The starting design was a 121-residue nanobody that sat with all three of its CDR loops against the B5 domain of the chloroplastic phenylalanine--tRNA ligase beta subunit from Phaeodactylum tricornutum. All structures and binding effects were computed rather than measured, with a model's score for the interface deciding each comparison.

Target sequence: KVLKPIVLNYKTIVEILGPIKKRTNEHLIYISPETVTDYLKRLNFKFLFDSSTLNWEVTIPSIRSDDITREIDLIEEVGRLHGFNNFLT

Starting nanobody: QVQLVETGGGLVQPGGSLRLSCTASGFNLGFYPMHWVRQAPGKGLEWLSGIQSVFEEIFYADSVKGRFTISRDNAKNTLYLQMNSLQPDDTAVYFCAKDTDGILDDDFDYWGQGTQVTVSS

A model of the two together, with the target as the first chain:
């Protein structure tokens, strides 16, 4: 029950998941930090967000501690909630 | 509520310069791509410039490349457009616009009311 927070970094999210779309004038659009925050709330994860570093310090509830242990696991949750079909690749 | 307010427009002589500002409220300007668009009298909207949220990638329309510079100050939640070498055909209402991270391929979701720039001797 004393669980180490996982640091989730915005740039890492965008680098792993890639752009989500928007081809007007060839600009690529990425998931926003506000959307990431919304998804963490939907998962009922507690977090502290630092807007200067774009890091979430995420505390994983014990019921999820077996399957969410690293940053990549959180990134997969973000991608899954957004829908993997909604990313360009 | 989301609001964008442009300032800095006015009357300027050909060859002159102006700096436009767009102050955002209700959202963090640094989280979304932001754009400048203008509408000249009797014409449609012309996209001028954009700045990307993540990698600070900047884009310009050919018509303004080399003369206009987009920038932003995230601490002030403000977008800028430095306009140099202004000519009469730059006369227009200038708008800042917020892009979206929504899935649909569509227009910008919020716009300011615009600021008038008039280039005339």
């Amino acid at each position: 029950k004393v669980l180490k927070p996982i640091v989730l970094n915005y740039k890492t999210i965008v680098e792993i998941l890639g752009p989500i779309k928007k081809r007007t004038n060839e600009h690529l659009i990425y998931i926003s930090p506000e959307t990431v925050t919304d998804y963490l709330k939907r998962l009922n994860f507690k977090f502290l967000f630092d807007s200067s570093t774009l890091n979430w310090e995420v505390t994983i509830p014990s019921i999820r501690s077996d399957d969410i242990t690293r940053e990549i696991d959180l990134i997969e949750e973000v991608g899954r909630l957004h829908g993997f079909n909604n990313f360009l690749t | 509520q989301v609001q964008l307010v442009e300032t800095g427009g006015g009357l300027v002589q050909p060859g002159g310069s102006l700096r436009l500002s767009c102050t955002a409220s209700g959202f963090n300007l640094g989280f979304y791509p932001m754009h400048w668009v203008r509408q000249a009298p009797g014409k449609g909207l012309e996209w001028l410039s954009g700045i990307q949220s993540v990698f600070e990638e900047i884009f310009y329309a050919d018509s303004v490349k080399g003369r206009f510079t987009i920038s932003r100050d995230n601490a002030k939640n403000t977008l800028y457009l430095q306009m140099n070498s202004l000519q009469p055909d730059d006369t227009a209402v200038y708008f800042c616009a917020k892009d979206t991270d929504g899935i649909l391929d569509d227009d910008f979701d919020y716009w300011g009311q615009g600021t008038q720039v008039t280039v005339s001797s």

Residues are numbered sequentially along each chain, not by an antibody scheme. In CDR1, binder F31 lay against target P33, E34, F49 and L54, binder Y32 hydrogen-bonded to target E34, and binder P33 touched target I29. In CDR2, V54 and F55 together covered target Y10, K11, V14 and Y30, while binder Q52 hydrogen-bonded to the backbone of target L28. Binder H35, W47 and F59 gathered around target H27. From CDR3, D101 formed hydrogen bonds with target S32 and T35, and binder I103 reached target N86. Each step mutated the current lead, meaning the best nanobody up to that point.

Step 1, F31L/P33D/F59T, was inferior to the starting design by the score. The variant could not be placed reliably on the target, so only the old contacts offered clues. Two aromatic rings had left the interface, and a charge had been introduced beside the nonpolar target I29. Any of these might have been responsible.

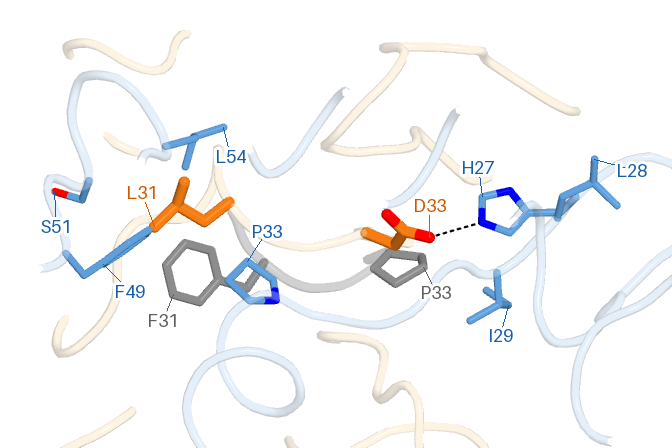
F31L and P33D near target H27, I29, P33, F49 and L54, with old side chains in gray, new ones in orange and target residues in blue. The close-ups each come from a single predicted structure, whose polar contacts are dashed; only those that persist from model to model count as bonds in the text.

In step 2, V54S brought a large predicted loss. The valine had nestled among target Y10, V14 and Y30, and no dependable pose emerged for the serine variant. A smaller, polar side chain probably covered this hydrophobic patch poorly.

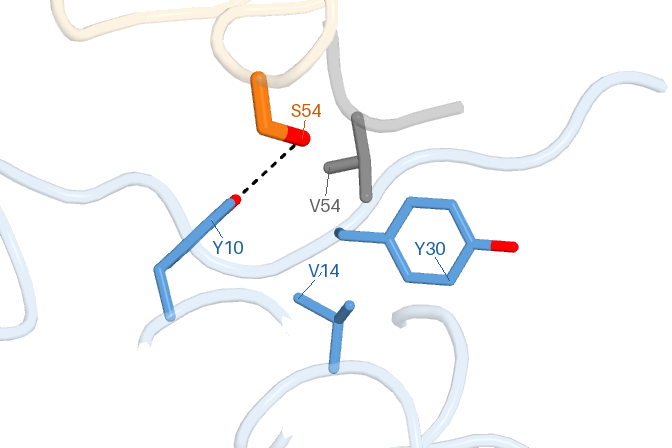
V54S with target Y10, V14 and Y30.

With F59Q/I103L/D105N in step 3, predicted binding was greatly reduced, and the starting design remained the current lead. The new arrangement was uncertain. Binder F59 had rested on target H27 and binder I103 on target N86, whereas binder D105 had only grazed target R23. Losing the ring was a plausible cause, but it was not tested separately.

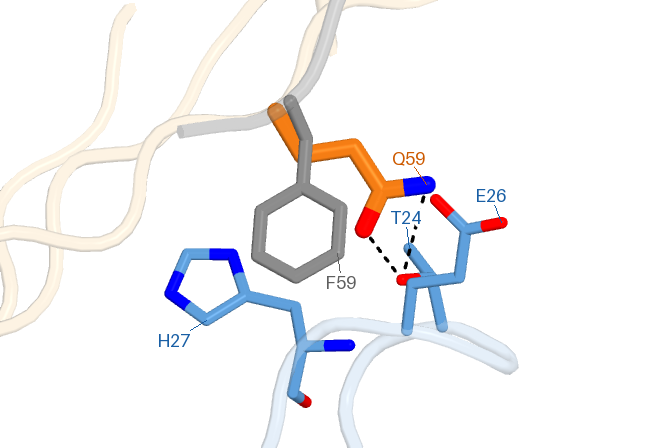
F59Q with target T24, E26 and H27.

Step 4, F31Y/Q52E, was superior by the score and became the current lead. The tyrosine kept an aromatic ring against target P33, E34 and L54, though it no longer met target F49. The glutamate gave up the hydrogen bond to target L28 and lay against target H27 and Y30. The gain could not be divided between the two mutations.

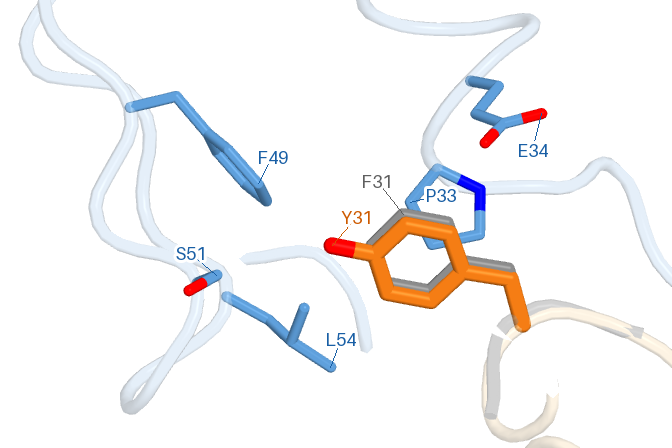
F31Y with target P33, E34, F49 and L54.

Y31Q/P33S/E52T, in step 5, produced a large predicted loss and no trustworthy pose. It removed the ring facing target P33 and L54, replaced the proline beside target I29, and shortened the side chain next to target H27 and Y30. Packing may therefore have weakened in several places at once.

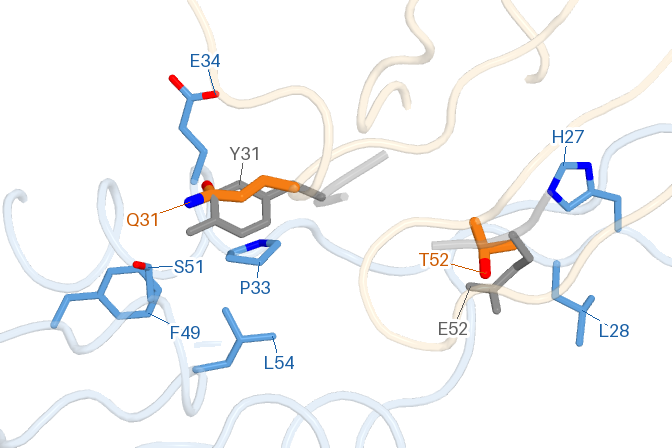
Y31Q and E52T with target H27, L28, P33, E34 and L54.

In step 6, G102T left predicted binding essentially unchanged and was not kept. The glycine backbone had hydrogen-bonded to target K21, whereas the threonine made no lasting contact. A new backbone hydrogen bond between binder E52 and target H27 may have compensated.

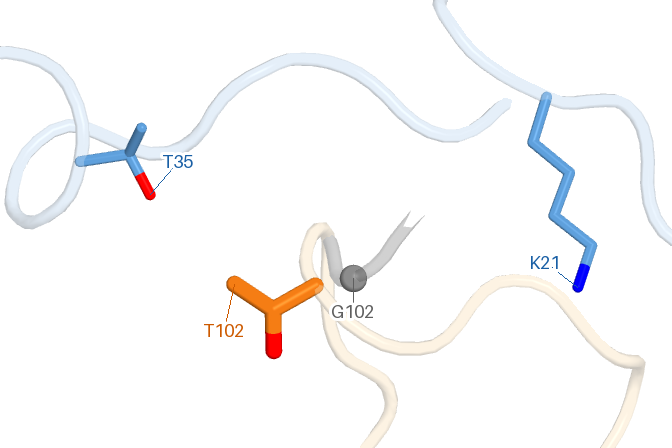
G102T with target K21 and T35.

Step 7 combined F55I/T100A/D105W and was far inferior by the score. Binder F55 had covered target V14 and Y30, binder D105 had shared a backbone hydrogen bond with target K21, and binder T100 had made only glancing contacts. Lost aromatic surface or the bulk of tryptophan could have been the cause, but there was no reliable pose to distinguish them.

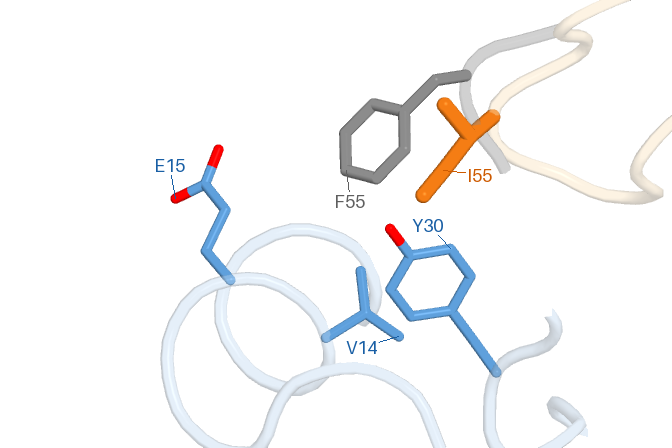
F55I with target V14, E15 and Y30.

N28D/G102F, in step 8, sharply reduced predicted binding and left the placement of the nanobody unresolved. Binder N28 had been just within reach of target E34, so an aspartate there might have been repelled. Alternatively, a rigid ring at binder position 102 might have disturbed the loop near target K21.

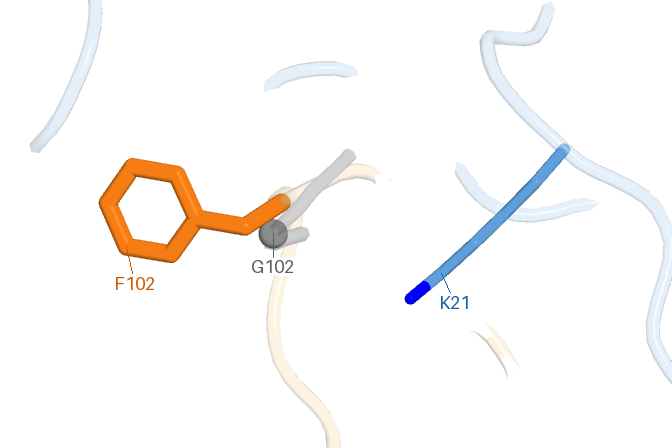
G102F with target K21.

Step 9, G102L, gave a predicted gain and was carried forward. The leucine retained the backbone hydrogen bond to target K21 and added no steady side-chain contact, so the contacts did not explain the improvement. Replacing glycine can restrict a loop, but threonine would also have done so and had brought no benefit.

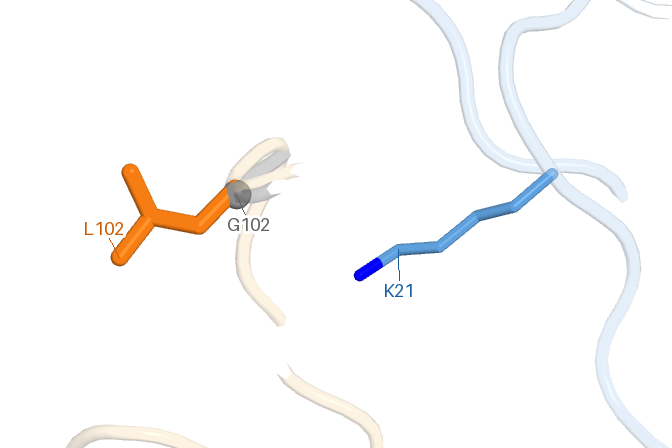
G102L with target K21.

With D99E in step 10, predicted binding was reduced. The longer acid kept the salt bridge to target R23 and reached target I29, and binder V54 gained contact with target K11. However, binder I103 left target H82, and binder D106 and F108 lost their contacts with target R23. In this setting, the extra methylene seemed to cost more elsewhere in CDR3 than it earned locally.

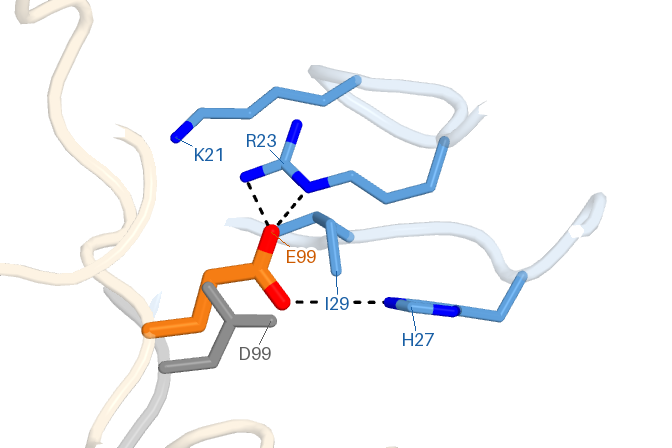
D99E with target K21, R23, H27 and I29.

Step 11, E52Q/I103P, led to a large predicted loss. The glutamine recovered its hydrogen bond to the backbone of target L28, and the proline touched target I20 and N86 in place of H82 and N86. Binder D101 gained contacts with target I31 and H82, but binder W47 parted from target N25 and binder L102 from target K21. A restored hydrogen bond was thus no guarantee of improvement.

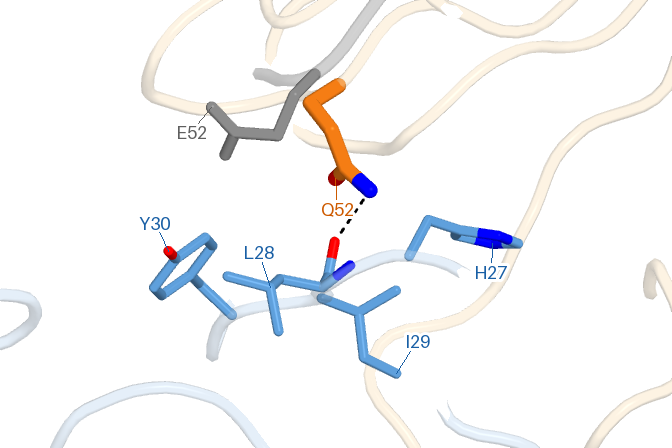
E52Q with target H27, L28, I29 and Y30.

In step 12, P33S/D99E/I103P improved predicted binding, and all three mutations entered the current lead. Binder E99 formed salt bridges with both target K21 and R23 and touched target I29. Binder S33 only brushed target H27 and I29, while binder P103 stayed on target N86. Among other shifts, binder T100 gained a backbone hydrogen bond to target K21 as binder L102 lost its own, and binder H35 and W47 shed contacts.

Each of these mutations had appeared earlier in an inferior design. Their effects apparently depended on their companions, and the serine may have made room for the longer acid near target I29.

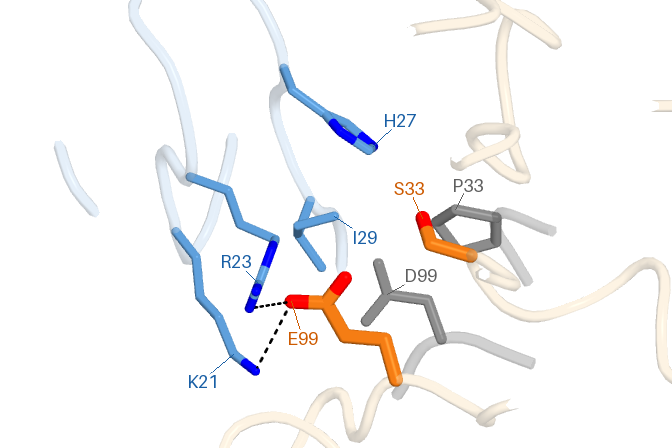
D99E and P33S with target K21, R23, H27 and I29.

Step 13 made the reversion E99D, which was about level by the score and was not adopted. The aspartate held target R23 and I29 but lost target K21, and the salt bridges of binder D107 disappeared. New hydrogen bonds from binder S33, Y60 and D106 to target H27, N25 and R23, respectively, may have offset this. The glutamate was therefore unlikely to account for the preceding gain on its own.

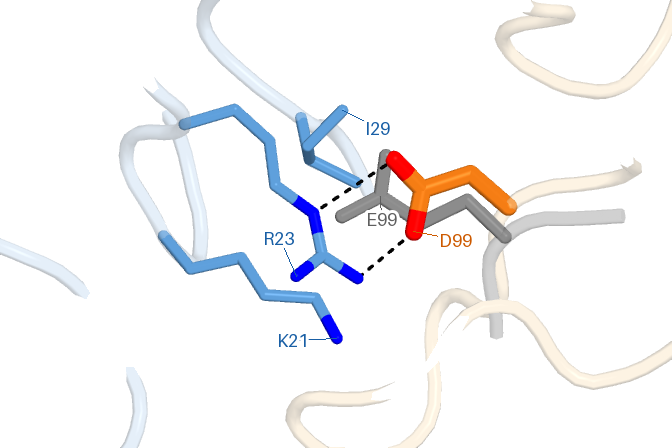
E99D with target K21, R23 and I29.

After L102Q in step 14, predicted binding was little changed, and the leucine stayed. By then it only skimmed target T35, Y39 and H82, whereas the glutamine hydrogen-bonded to target T35. That bond may have done no more than repay the cost of taking an amide out of water.

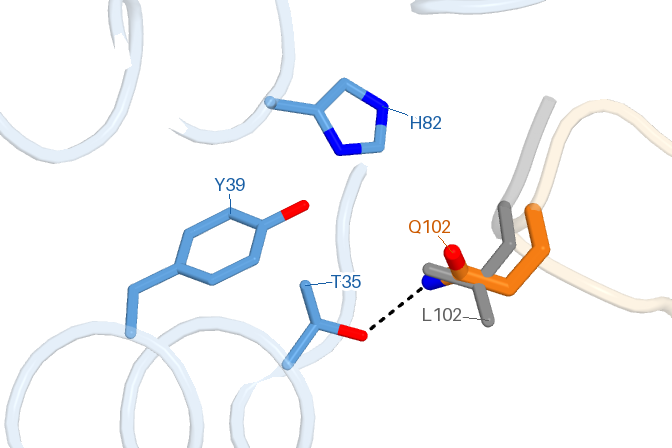
L102Q with target T35, Y39 and H82.

Step 15, D107E, showed no clear predicted gain or loss and was set aside. The aspartate had paired with target K21 and R23, while the glutamate kept only the arginine, and binder S33 gained a hydrogen bond to target H27. The exact pattern of charge pairs on this target loop appeared to matter little.

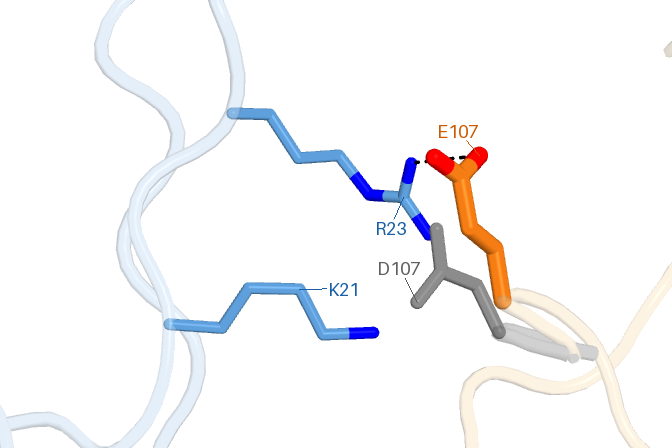
D107E with target K21 and R23.

Y32F/E52Q/E99D, in step 16, was far inferior by the score. Binder F32 still lay against target S32 and E34 but lacked the hydroxyl that had bonded to both. Binder Q52 kept target Y30 without target H27, and binder D99 moved its salt bridge to target K22. Since E99D alone had been neutral, suspicion fell on the missing hydroxyl, on E52Q, or on the combination.

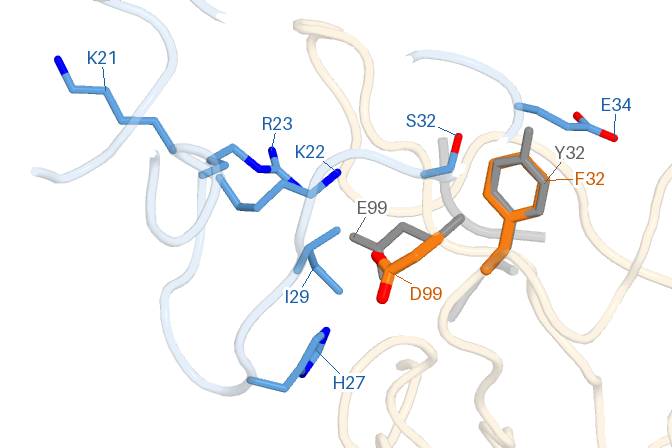
E99D and Y32F with target K21, K22, R23, S32 and E34.

In step 17, T100S yielded a predicted gain and became the current lead. The threonine had shared a backbone hydrogen bond with target K21, whereas the serine scarcely reached target I29. Binder D107 also lost its salt bridges to target K21 and R23. These lost contacts left the improvement unexplained.

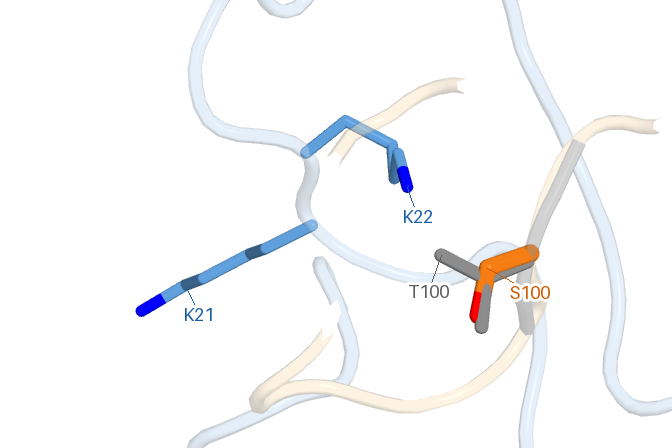
T100S with target K21 and K22.

Step 18, Y31I, greatly reduced predicted binding. The tyrosine had spanned target P33 and L54, but the isoleucine reached only the proline, and neighbouring binder Y32 lost its hydrogen bond to target S32. This single mutation suggested that the ring both covered the patch and helped position CDR1, in keeping with the losses seen in combinations that put leucine or glutamine there.

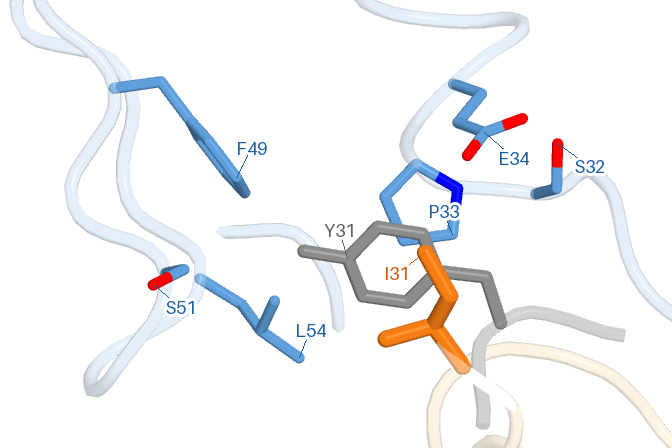
Y31I with target S32, P33, E34, F49 and L54.

The best design overall was the one from step 17, carrying F31Y/P33S/Q52E/D99E/T100S/G102L/I103P. It was far superior to the starting design by the score, and its interface was predicted with confidence.

Final nanobody: QVQLVETGGGLVQPGGSLRLSCTASGFNLGYYSMHWVRQAPGKGLEWLSGIESVFEEIFYADSVKGRFTISRDNAKNTLYLQMNSLQPDDTAVYFCAKESDLPLDDDFDYWGQGTQVTVSS

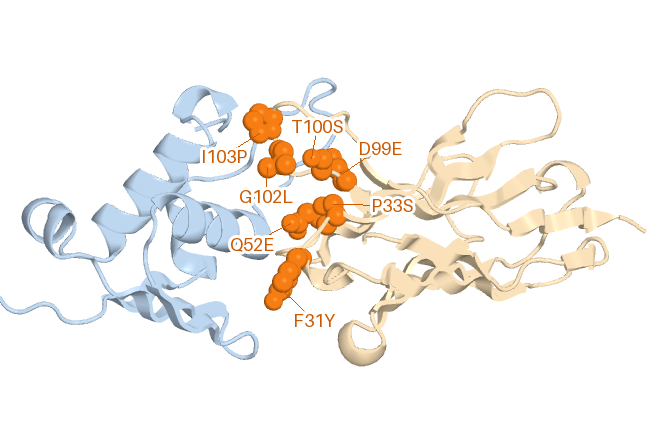
The final complex, with the target in pale blue, the binder in pale orange and the side chains that differ from the start as orange spheres.

For this target, the predictions favored an aromatic ring at binder position 31, across target P33 and L54, and a hydrophobic side chain at binder position 54, against target Y10, V14 and Y30. Single mutations supported both preferences. Less directly, combined mutations pointed to keeping the hydroxyl of binder Y32 for target S32 and E34, glutamate at binder position 52, and the rings of binder F55 and F59 over target V14, Y30 and H27. Binder D101 hydrogen-bonded to target S32 and T35 in both the starting and final designs, although it was never varied.

Elsewhere in the binder, the predictions favored serine at 100 and leucine at 102, where glutamine did about as well. Serine at 33 and proline at 103 were favored as part of a set, after which either acid served at 99. What they argued against was a small polar residue at 54, trading the interface's aromatic rings for smaller side chains, and counting on extra salt bridges to target K21 and R23 to improve predicted binding.